Fitting a minibinder to a helical site on a DUF4124 protein

The site is a helical surface where methionine, valine and leucine lie among charged and polar side chains. A binder has to cover the greasy groups while giving their polar neighbors something to replace the water it pushes aside. The target is a DUF4124 domain-containing protein from Ectothiorhodospiraceae, and the binder has 71 residues. All structures and binding effects described here are computed predictions, not measurements.

Target sequence: MIHLPARWPTQLLAGTLLLTMASGAGAQMYRWVDEDGQVHFSDTPPTDAGRYDREVLDRRGLVVERLERAQTAEEREREQARQAAEAETARREAEQSRADRILLQSFGSERELLHARDDRLAMVDGNINLVRNKLSSLQEQHEEARDRAQRLQAQDRELPENLQRRLSSLERQILRHEEQLVARQQEREALVERFNRDLKRLRQLRQEQEGPAS

Starting binder: MKTDKEVIEEALKILEKHDSKIDPEAVESIRRLARNPDDRIDAFILLYDLILEVDNPVAFGIIRRVLRRYQ

The predicted pose of the binder on its target:
């Protein structure tokens, strides 16, 4: 049972190669035009390499490479904004494509979508009716408690502490259920709008699948 | 003949079978409320909220059929 280290020769060679690079830059010419329109030549890379577009020439004077100037801060900002807009568009398109796939997989027909809509709306309407029934019951209890409090006050009697707590509790419960009712009505509206959008989109996708064909 | 408590329990069992992401605290709250007839409406309000979160159309249809007898 002998462990052989098989990795060390390769690692040593890689470490050695990091130390040297030879440059042939002295064998090439650089050409550029400054902001005054004057042509410059150099056999060394310009110290202001990013200020101008530049051409690299061989020994025959032929252009072998063109080097672009550095972007200004304004150019960088404009490029970043363009890339962000493209990314946003691509993301939105991917989300739509996924949503379309789910919609087609979920409903085999317009009729199936309408049945699902009706089933969901019936459940929401049932929930709204349950909240309304609870709210009506709470309001009736509150009216009874308030009438008792008014009779005691008409007799110049102080309200019992338990009656005060009951009135406060009923008022909080009424407010809570009123808020629930509004929220559920808003959810119903959103559900209707969602199904209407899905219906329109399903029709479009089904038409695209059948094609404009002939 | 099914009572309100039995209808609620049947619906909860279908939910638990078909949707593993159902909040167990919500289920326990509904069961607790269902034990008391005075809390029955509150139990159904919470149950309907939970059912409306179901994405599985087969499970949703089964549960709605169970509840139709109550409405």
């Amino acid at each position: 049972m002998i462990h052989l280290p098989a990795r060390w020769p390769t690692q040593l060679l890689a470490g050695t190669l990091l130390l040297t690079m030879a440059s042939g830059a002295g064998a090439q010419m650089y050409r550029w035009v400054d902001e005054d329109g004057q042509v410059h030549f150099s056999d060394t890379p310009p110290t202001d390499a990013g200020r101008y577009d530049r051409e690299v020439l061989d020994r025959r004077g032929l252009v072998v490479e063109r080097l672009e100037r550095a972007q200004t801060a304004e150019e960088r900002e404009r490029e970043q904004a363009r890339q962000a807009a493209e990314a946003e568009t691509a993301r939105r398109e991917a989300e739509q494509s996924r949503a379309d796939r789910i919609l087609l997989q979920s409903f085999g027909s317009e009729r199936e979508l309408l049945h699902a809509r009706d089933d969901r709306l019936a459940m929401v309407d049932g929930n709204i009716n349950l909240v309304r029934n609870k709210l009506s019951s709470l309001q009736e209890q509150h009216e009874e408690a308030r009438d008792r409090a008014q009779r005691l006050q008409a007799q110049d009697r102080e309200l019992p502490e338990n009656l005060q707590r009951r009135l406060s509790s009923l008022e909080r419960q009424i407010l809570r259920h009123e808020e629930q009712l509004v929220a559920r009505q808003q959810e119903r509206e959103a559900l209707v709008e969602r199904f209407n959008r899905d219906l329109k989109r399903l029709r479009q996708l089904r038409q695209e699948q059948e094609g404009p064909a002939s | 003949m099914k009572t309100d408590k039995e209808v609620i329990e049947e619906a909860l069992k279908i939910l638990e079978k078909h949707d593993s992401k159902i909040d167990p605290e919500a289920v326990e709250s509904i069961r607790r409320l269902a034990r008391n007839p005075d809390d029955r409406i509150d139990a159904f309000i919470l149950l309907y909220d939970l059912i409306l979160e179901v994405d599985n159309p087969v499970a949703f249809g089964i549960i709605r059929r169970v509840l139709r007898r109550y409405q």

The binder faces the site with its third and fourth helices. Every mutation is in the binder, and every residue numbered above 71 is the target's. Each trial is made from, and compared with, the baseline, meaning the best design so far.

1. When glutamine in place of Tyr48, asparagine in place of Ile51 and alanine in place of Leu52 are modeled, the complex is strongly destabilized. In the baseline, Tyr48 lies across target Met123, Gly126, Asn127 and Leu130, while Leu52 covers Met123 and Val124 and Ile51 only grazes the site. The variant cannot be placed reliably, plausibly because helix 3 gives up so much nonpolar surface at once.

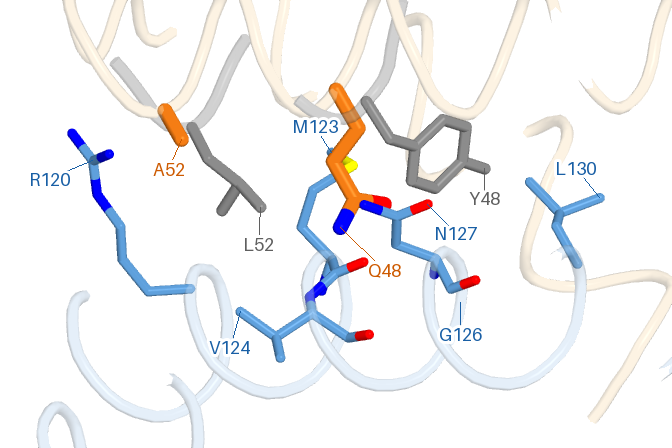
Glutamine in place of Tyr48 and alanine in place of Leu52, laid onto the baseline pose near target Met123, Val124 and Leu130, with old side chains gray, new ones orange and target residues blue. Each close-up shows one of several predicted models, with close polar atoms joined by dashes; the text follows the consensus of the predictions, so the two can differ.

2. For glutamate in place of Leu52 and isoleucine in place of Val54, the predicted binding verdict is unfavorable. Glu52 still touches target Met123 but loses Val124, and it brings a negative charge close to Glu187. The backbone hydrogen bonds from both positions to Arg120 also disappear. A carboxylate seems ill suited to this greasy spot, though the loop mutation may share the blame.

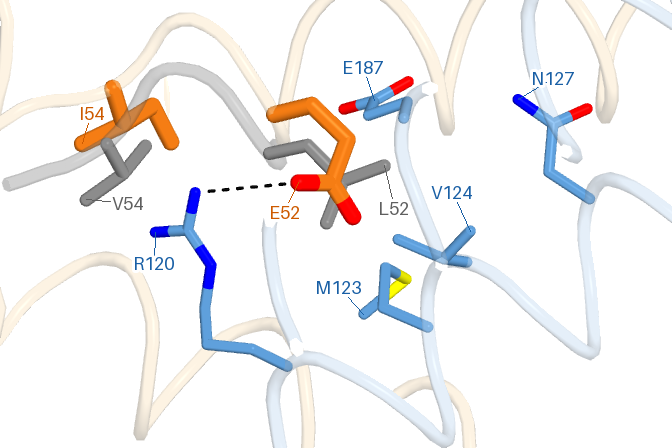
Glutamate in place of Leu52 and isoleucine in place of Val54, with target Arg120, Met123, Val124 and Glu187.

3. Against the baseline, the variant with proline in place of Ser20 and leucine in place of Ile41 wins on predicted affinity. Ile41 only brushes target Leu130 and Lys134, whereas Leu41 settles against both and against Asn133. Leucine branches farther from the backbone, which may improve its reach. Nearby, Ile45 gains contact with Lys134, Ile51 with Met123 and Leu52 with Asn127. Pro20 makes no lasting contact, but an indirect contribution is possible. Both mutations are carried forward.

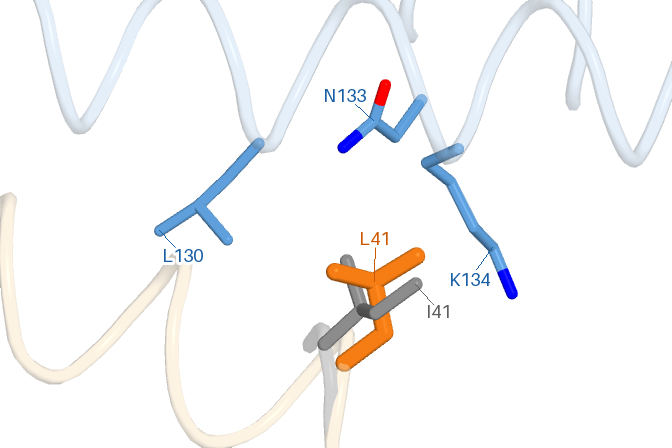
Leucine in place of Ile41, with target Leu130, Asn133 and Lys134.

4. When methionine in place of Leu41 and glutamate in place of Phe60 are modeled, the complex is much less stable. Met41 lets go of target Leu130. In helix 4, Phe60 rests on Asp119, Arg120 and Met123; Glu60 keeps the latter two and forms a salt bridge with Arg120, while Leu67 slips off Met123. The new ion pair apparently cannot repay the lost packing.

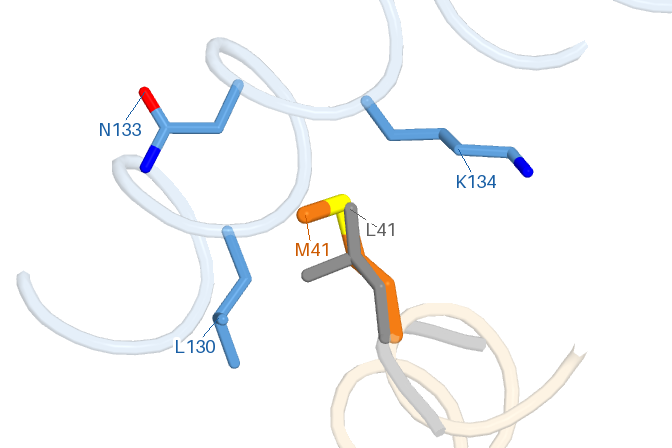
Methionine in place of Leu41, with target Leu130, Asn133 and Lys134.

5. With glutamine in place of Asp49, threonine in place of Val54 and aspartate in place of Arg69, the computed verdict is favorable. Asp49 hydrogen-bonds to target Asn127 and Gln180 and forms a salt bridge with Arg184, while neutral Gln49 hydrogen-bonds to Asn127 and Arg184. Thr54 keeps the backbone bond to Arg120, position 69 stays clear of the target, and Leu52 loses Asn127. These contacts do not readily explain the gain. All three mutations join the baseline.

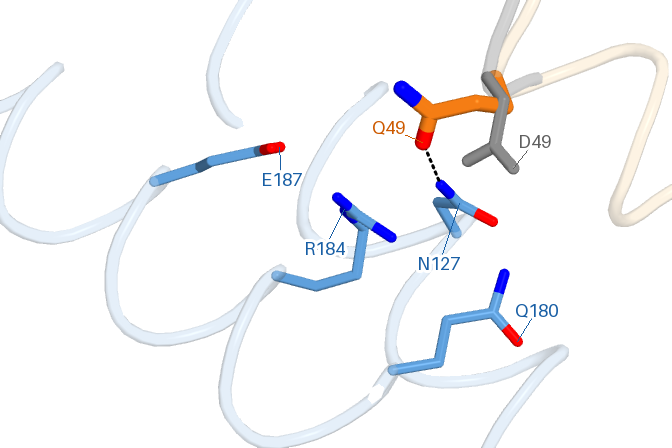
Glutamine in place of Asp49, with target Asn127, Gln180, Arg184 and Glu187.

6. The variant with valine in place of Ile45, isoleucine in place of Gln49 and tyrosine in place of Arg64 loses heavily on predicted affinity. It has no dependable pose, and three different interactions are at stake. Valine shortens a side chain that spans target Leu130, Val131 and Lys134, isoleucine cannot make the side-chain hydrogen bonds of Gln49, and tyrosine lacks the charge that pairs Arg64 with Asp119.

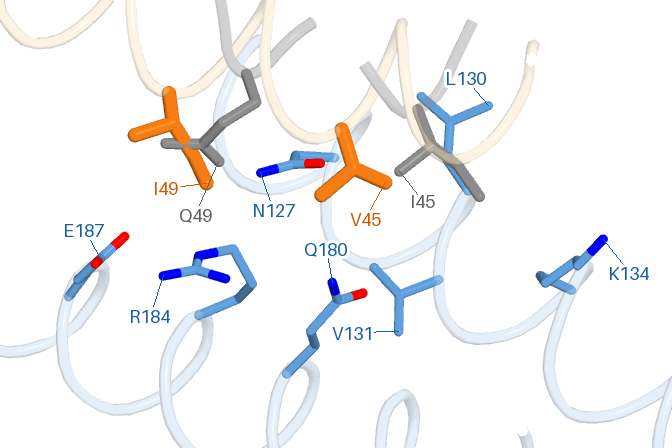
Valine in place of Ile45 and isoleucine in place of Gln49, with target Asn127, Leu130, Val131, Lys134 and Arg184.

7. When serine in place of Asn56 and alanine in place of Ile63 are modeled, the complex is stabilized. Neither position touches the target consistently, before or after. The Thr54 backbone bond to target Arg120 and the Leu67 contact with Met123 actually fade, so the contacts offer no explanation. Alanine favors helices, and an effect on the binder's own fold is conceivable. Both mutations are kept.

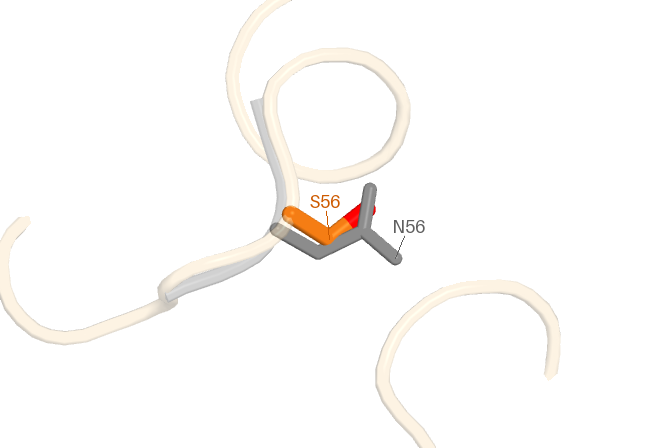
Serine in place of Asn56, with no target residue near enough to be drawn.

8. For aspartate in place of Gln49 and histidine in place of Tyr70, the predicted verdict is neutral. Asp49 keeps the hydrogen bond to target Asn127 and meets Arg184 with a salt bridge again, while position 70 remains off the interface. Either an amide or a carboxylate seems to serve here, which cautions against crediting Gln49 for trial 5. The baseline is unchanged.

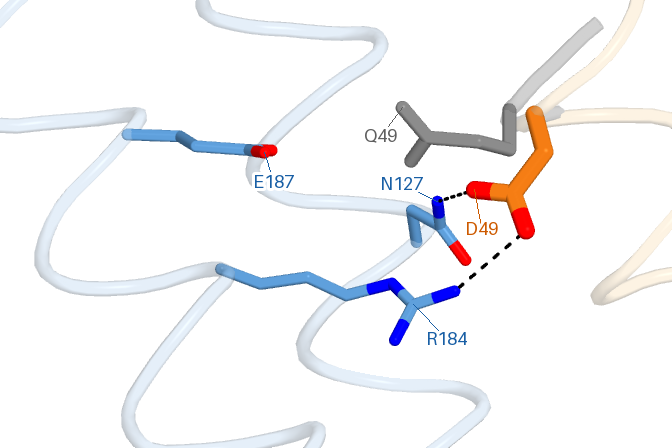
Aspartate in place of Gln49, with target Asn127, Arg184 and Glu187.

9. Against the baseline, phenylalanine in place of Tyr48 with glutamine in place of Leu67 loses badly on computed affinity. The model finds no convincing arrangement, although Phe48 keeps the ring that lies over target Met123 through Leu130, and Leu67 only skims Met123. The missing hydroxyl may matter, or a polar residue at 67 may unsettle the binder; the baseline contacts cannot decide between them.

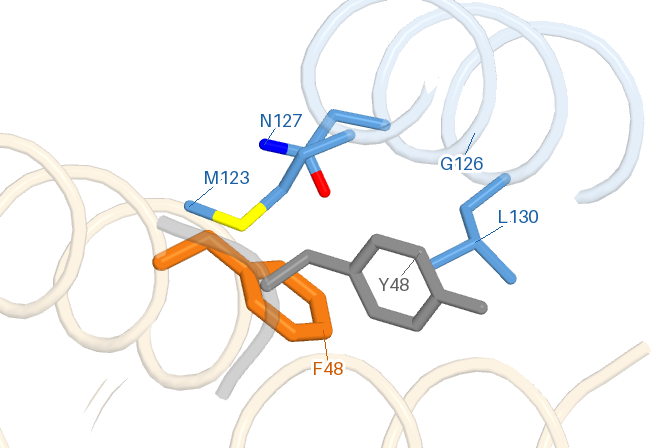
Phenylalanine in place of Tyr48, with target Met123, Gly126, Asn127 and Leu130.

10. Modeling valine in place of Leu41 and histidine in place of Asp42 sharply destabilizes the complex. Val41 reaches only target Lys134, giving up Leu130 and Asn133. His42 loses the salt bridge to Lys134 and finds no lasting substitute. This end of helix 3 thus sheds both packing and charge pairing, and either loss could be costly.

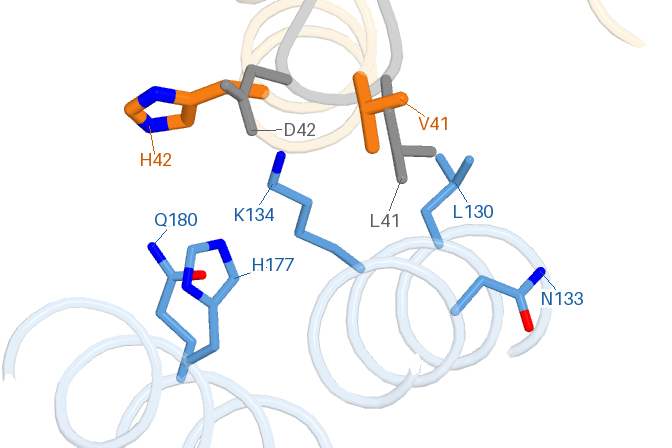
Valine in place of Leu41 and histidine in place of Asp42, with target Leu130, Asn133 and Lys134.

11. With histidine in place of Ile45 and leucine in place of Phe60, the predicted verdict is strongly unfavorable. The variant has no trustworthy pose. A polar ring is probably a poor match for target Leu130 and Val131, which Ile45 covers, and leucine offers less surface than Phe60 spreads over Asp119, Arg120 and Met123.

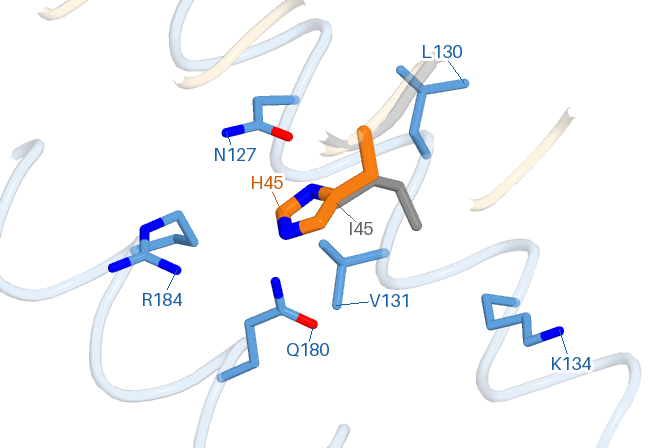
Histidine in place of Ile45, laid onto the baseline pose near target Leu130, Val131 and Lys134.

12. The variant with tyrosine in place of Thr54 and histidine in place of Arg64 falls far behind on predicted affinity. Tyr54 restores a backbone hydrogen bond to target Arg120, which Thr54 now hardly reaches. However, the shorter, mostly neutral His64 keeps only Met123, losing both the packing and the salt bridge with Asp119. Gln49 also loses its two hydrogen bonds, suggesting a disturbance that spreads across the interface.

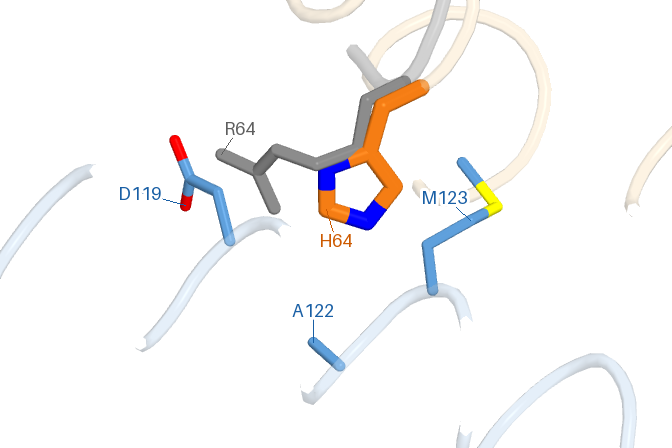
Histidine in place of Arg64, with target Asp119, Ala122 and Met123.

13. When tryptophan in place of Leu52 and leucine in place of Phe60 are modeled, the complex is greatly destabilized. Its pose is uncertain. Both original residues lean on target Met123, so this area is altered from two sides. Tryptophan may be too bulky for the space by Val124, although Leu60 also features in the setback of trial 11.

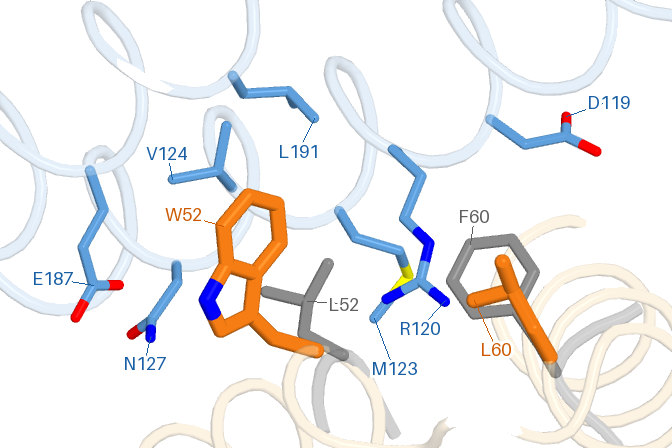
Tryptophan in place of Leu52 and leucine in place of Phe60, with target Asp119, Arg120, Met123 and Val124.

14. For valine in place of Ile45 and phenylalanine in place of Tyr48, the computed verdict is very unfavorable. Each mutation removes just one heavy atom, yet no reliable binding geometry emerges. Both original side chains bear on target Leu130, which hints at a closely fitted patch. Each mutation also appears in an earlier steep loss, but neither is tested alone.

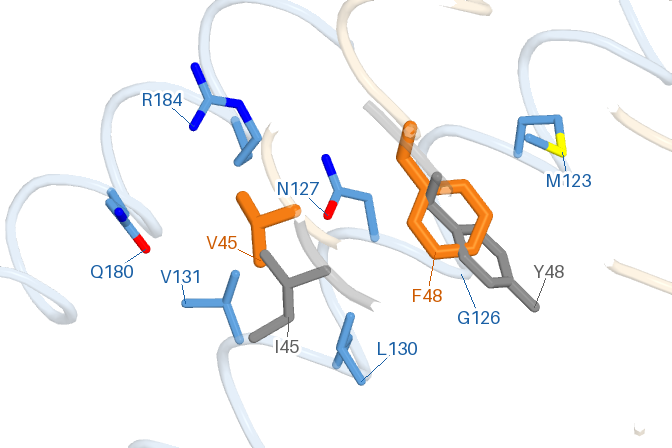
Valine in place of Ile45 and phenylalanine in place of Tyr48, with target Met123, Asn127, Leu130 and Val131.

15. Against the baseline, leucine in place of Phe60 with lysine in place of Arg64 loses by a wide margin on predicted affinity. Lys64 reproduces the arginine's contacts, including the salt bridge to target Asp119. Leu60 keeps only Arg120, losing Asp119 and Met123, while farther off Leu41 leaves Asn133 and Phe44 leaves Leu130. The missing aromatic ring is the likelier cause, though lysine is not cleared.

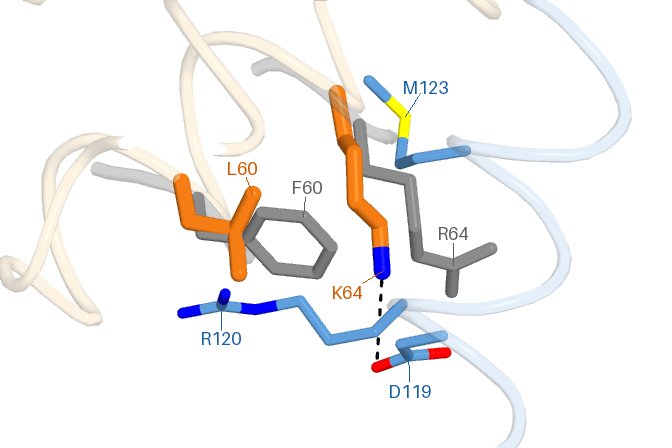
Leucine in place of Phe60 and lysine in place of Arg64, with target Asp119, Arg120 and Met123.

16. Modeling phenylalanine in place of Leu41 and alanine in place of Phe60 severely destabilizes the complex. The binder cannot be positioned with any certainty. Alanine's methyl group is unlikely to cover target Met123 as the ring does, and Phe41 may crowd the space that leucine fills beside Leu130, Asn133 and Lys134.

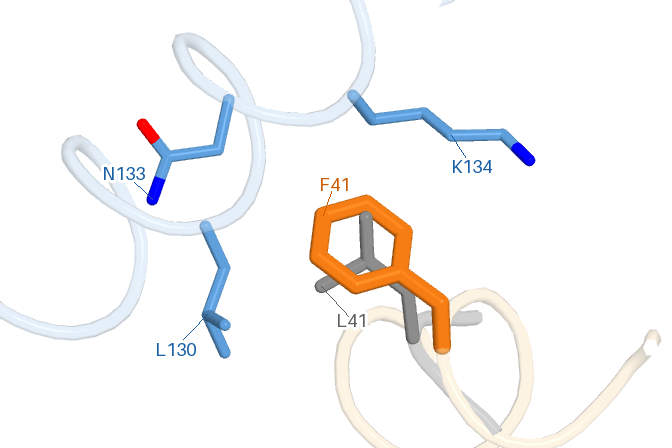
Phenylalanine in place of Leu41, with target Leu130, Asn133 and Lys134.

17. With serine in place of Leu41, histidine in place of Asp42 and valine in place of Ile51, the predicted verdict is unfavorable. Ser41 merely grazes target Lys134, and His42 again forfeits the salt bridge, while Val51 preserves the contact with Met123. The cost probably arises around Lys134, but the contacts do not explain why it is milder than in trial 10.

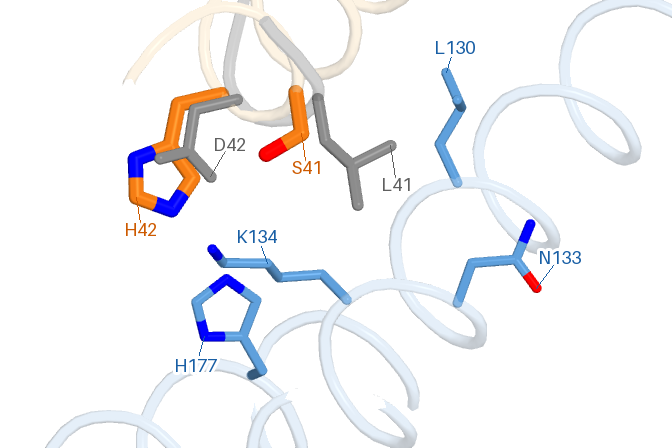
Serine in place of Leu41 and histidine in place of Asp42, with target Leu130, Asn133, Lys134 and His177.

18. The variant with alanine in place of Leu41 and glutamate in place of Leu52 loses on computed affinity. Ala41 scarcely reaches target Lys134, and Glu52 keeps Val124 and the backbone bond to Arg120 but loses Met123. Asp42 gains a hydrogen bond to His177, which seems too little when Phe44 also leaves Leu130 and Gln49 loses both hydrogen bonds.

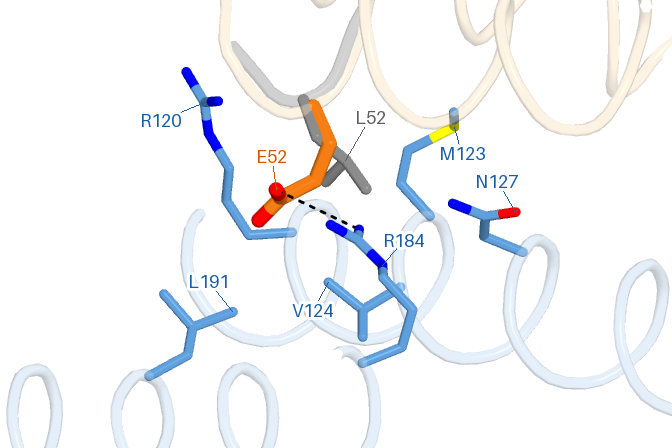
Glutamate in place of Leu52, with target Arg120, Met123, Val124 and Asn127.

The best design is the one from trial 7, with a confidently modeled interface and predicted binding far better than the start's. It carries Pro20, Leu41, Gln49, Thr54, Ser56, Ala63 and Asp69.

Final binder: MKTDKEVIEEALKILEKHDPKIDPEAVESIRRLARNPDDRLDAFILLYQLILETDSPVAFGIARRVLRDYQ

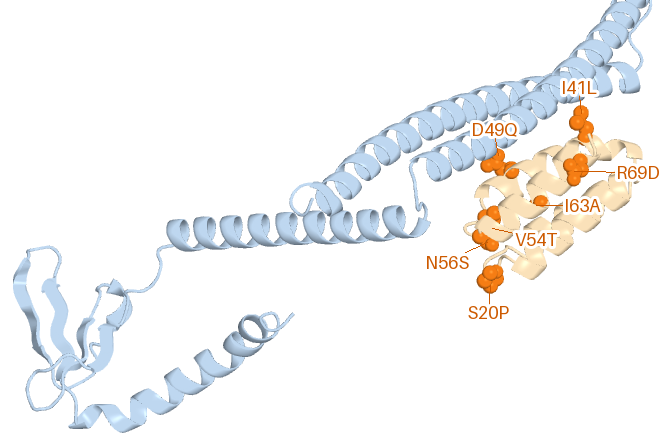
The whole final complex, with the target pale blue, the binder pale orange and side chains that differ from the start as orange spheres.

What does this target want? Mutations always came in groups, so preferences at single positions are inferences. The predictions favor a well-fitted nonpolar face on binder helix 3: Leu41, Phe44 and Ile45 around target Leu130, Tyr48 stretching from there to Met123, and Ile51 and Leu52 on Met123, with Leu52 also covering Val124. From helix 4, they favor the aromatic Phe60 over Arg120 and Met123.

Around that core, they favor matched polar partners: binder Asp42 for target Lys134, glutamine or aspartate at 49 for Asn127 and Arg184, and arginine at 64 for Asp119. They disfavor shrinking or greatly enlarging the packing residues, putting glutamate at 52 or 60, and replacing either salt-bridging residue with histidine. Even conservative swaps at 45, 48 and 60 accompany large predicted losses, while every predicted gain includes mutations away from the interface, making those positions worth exploring.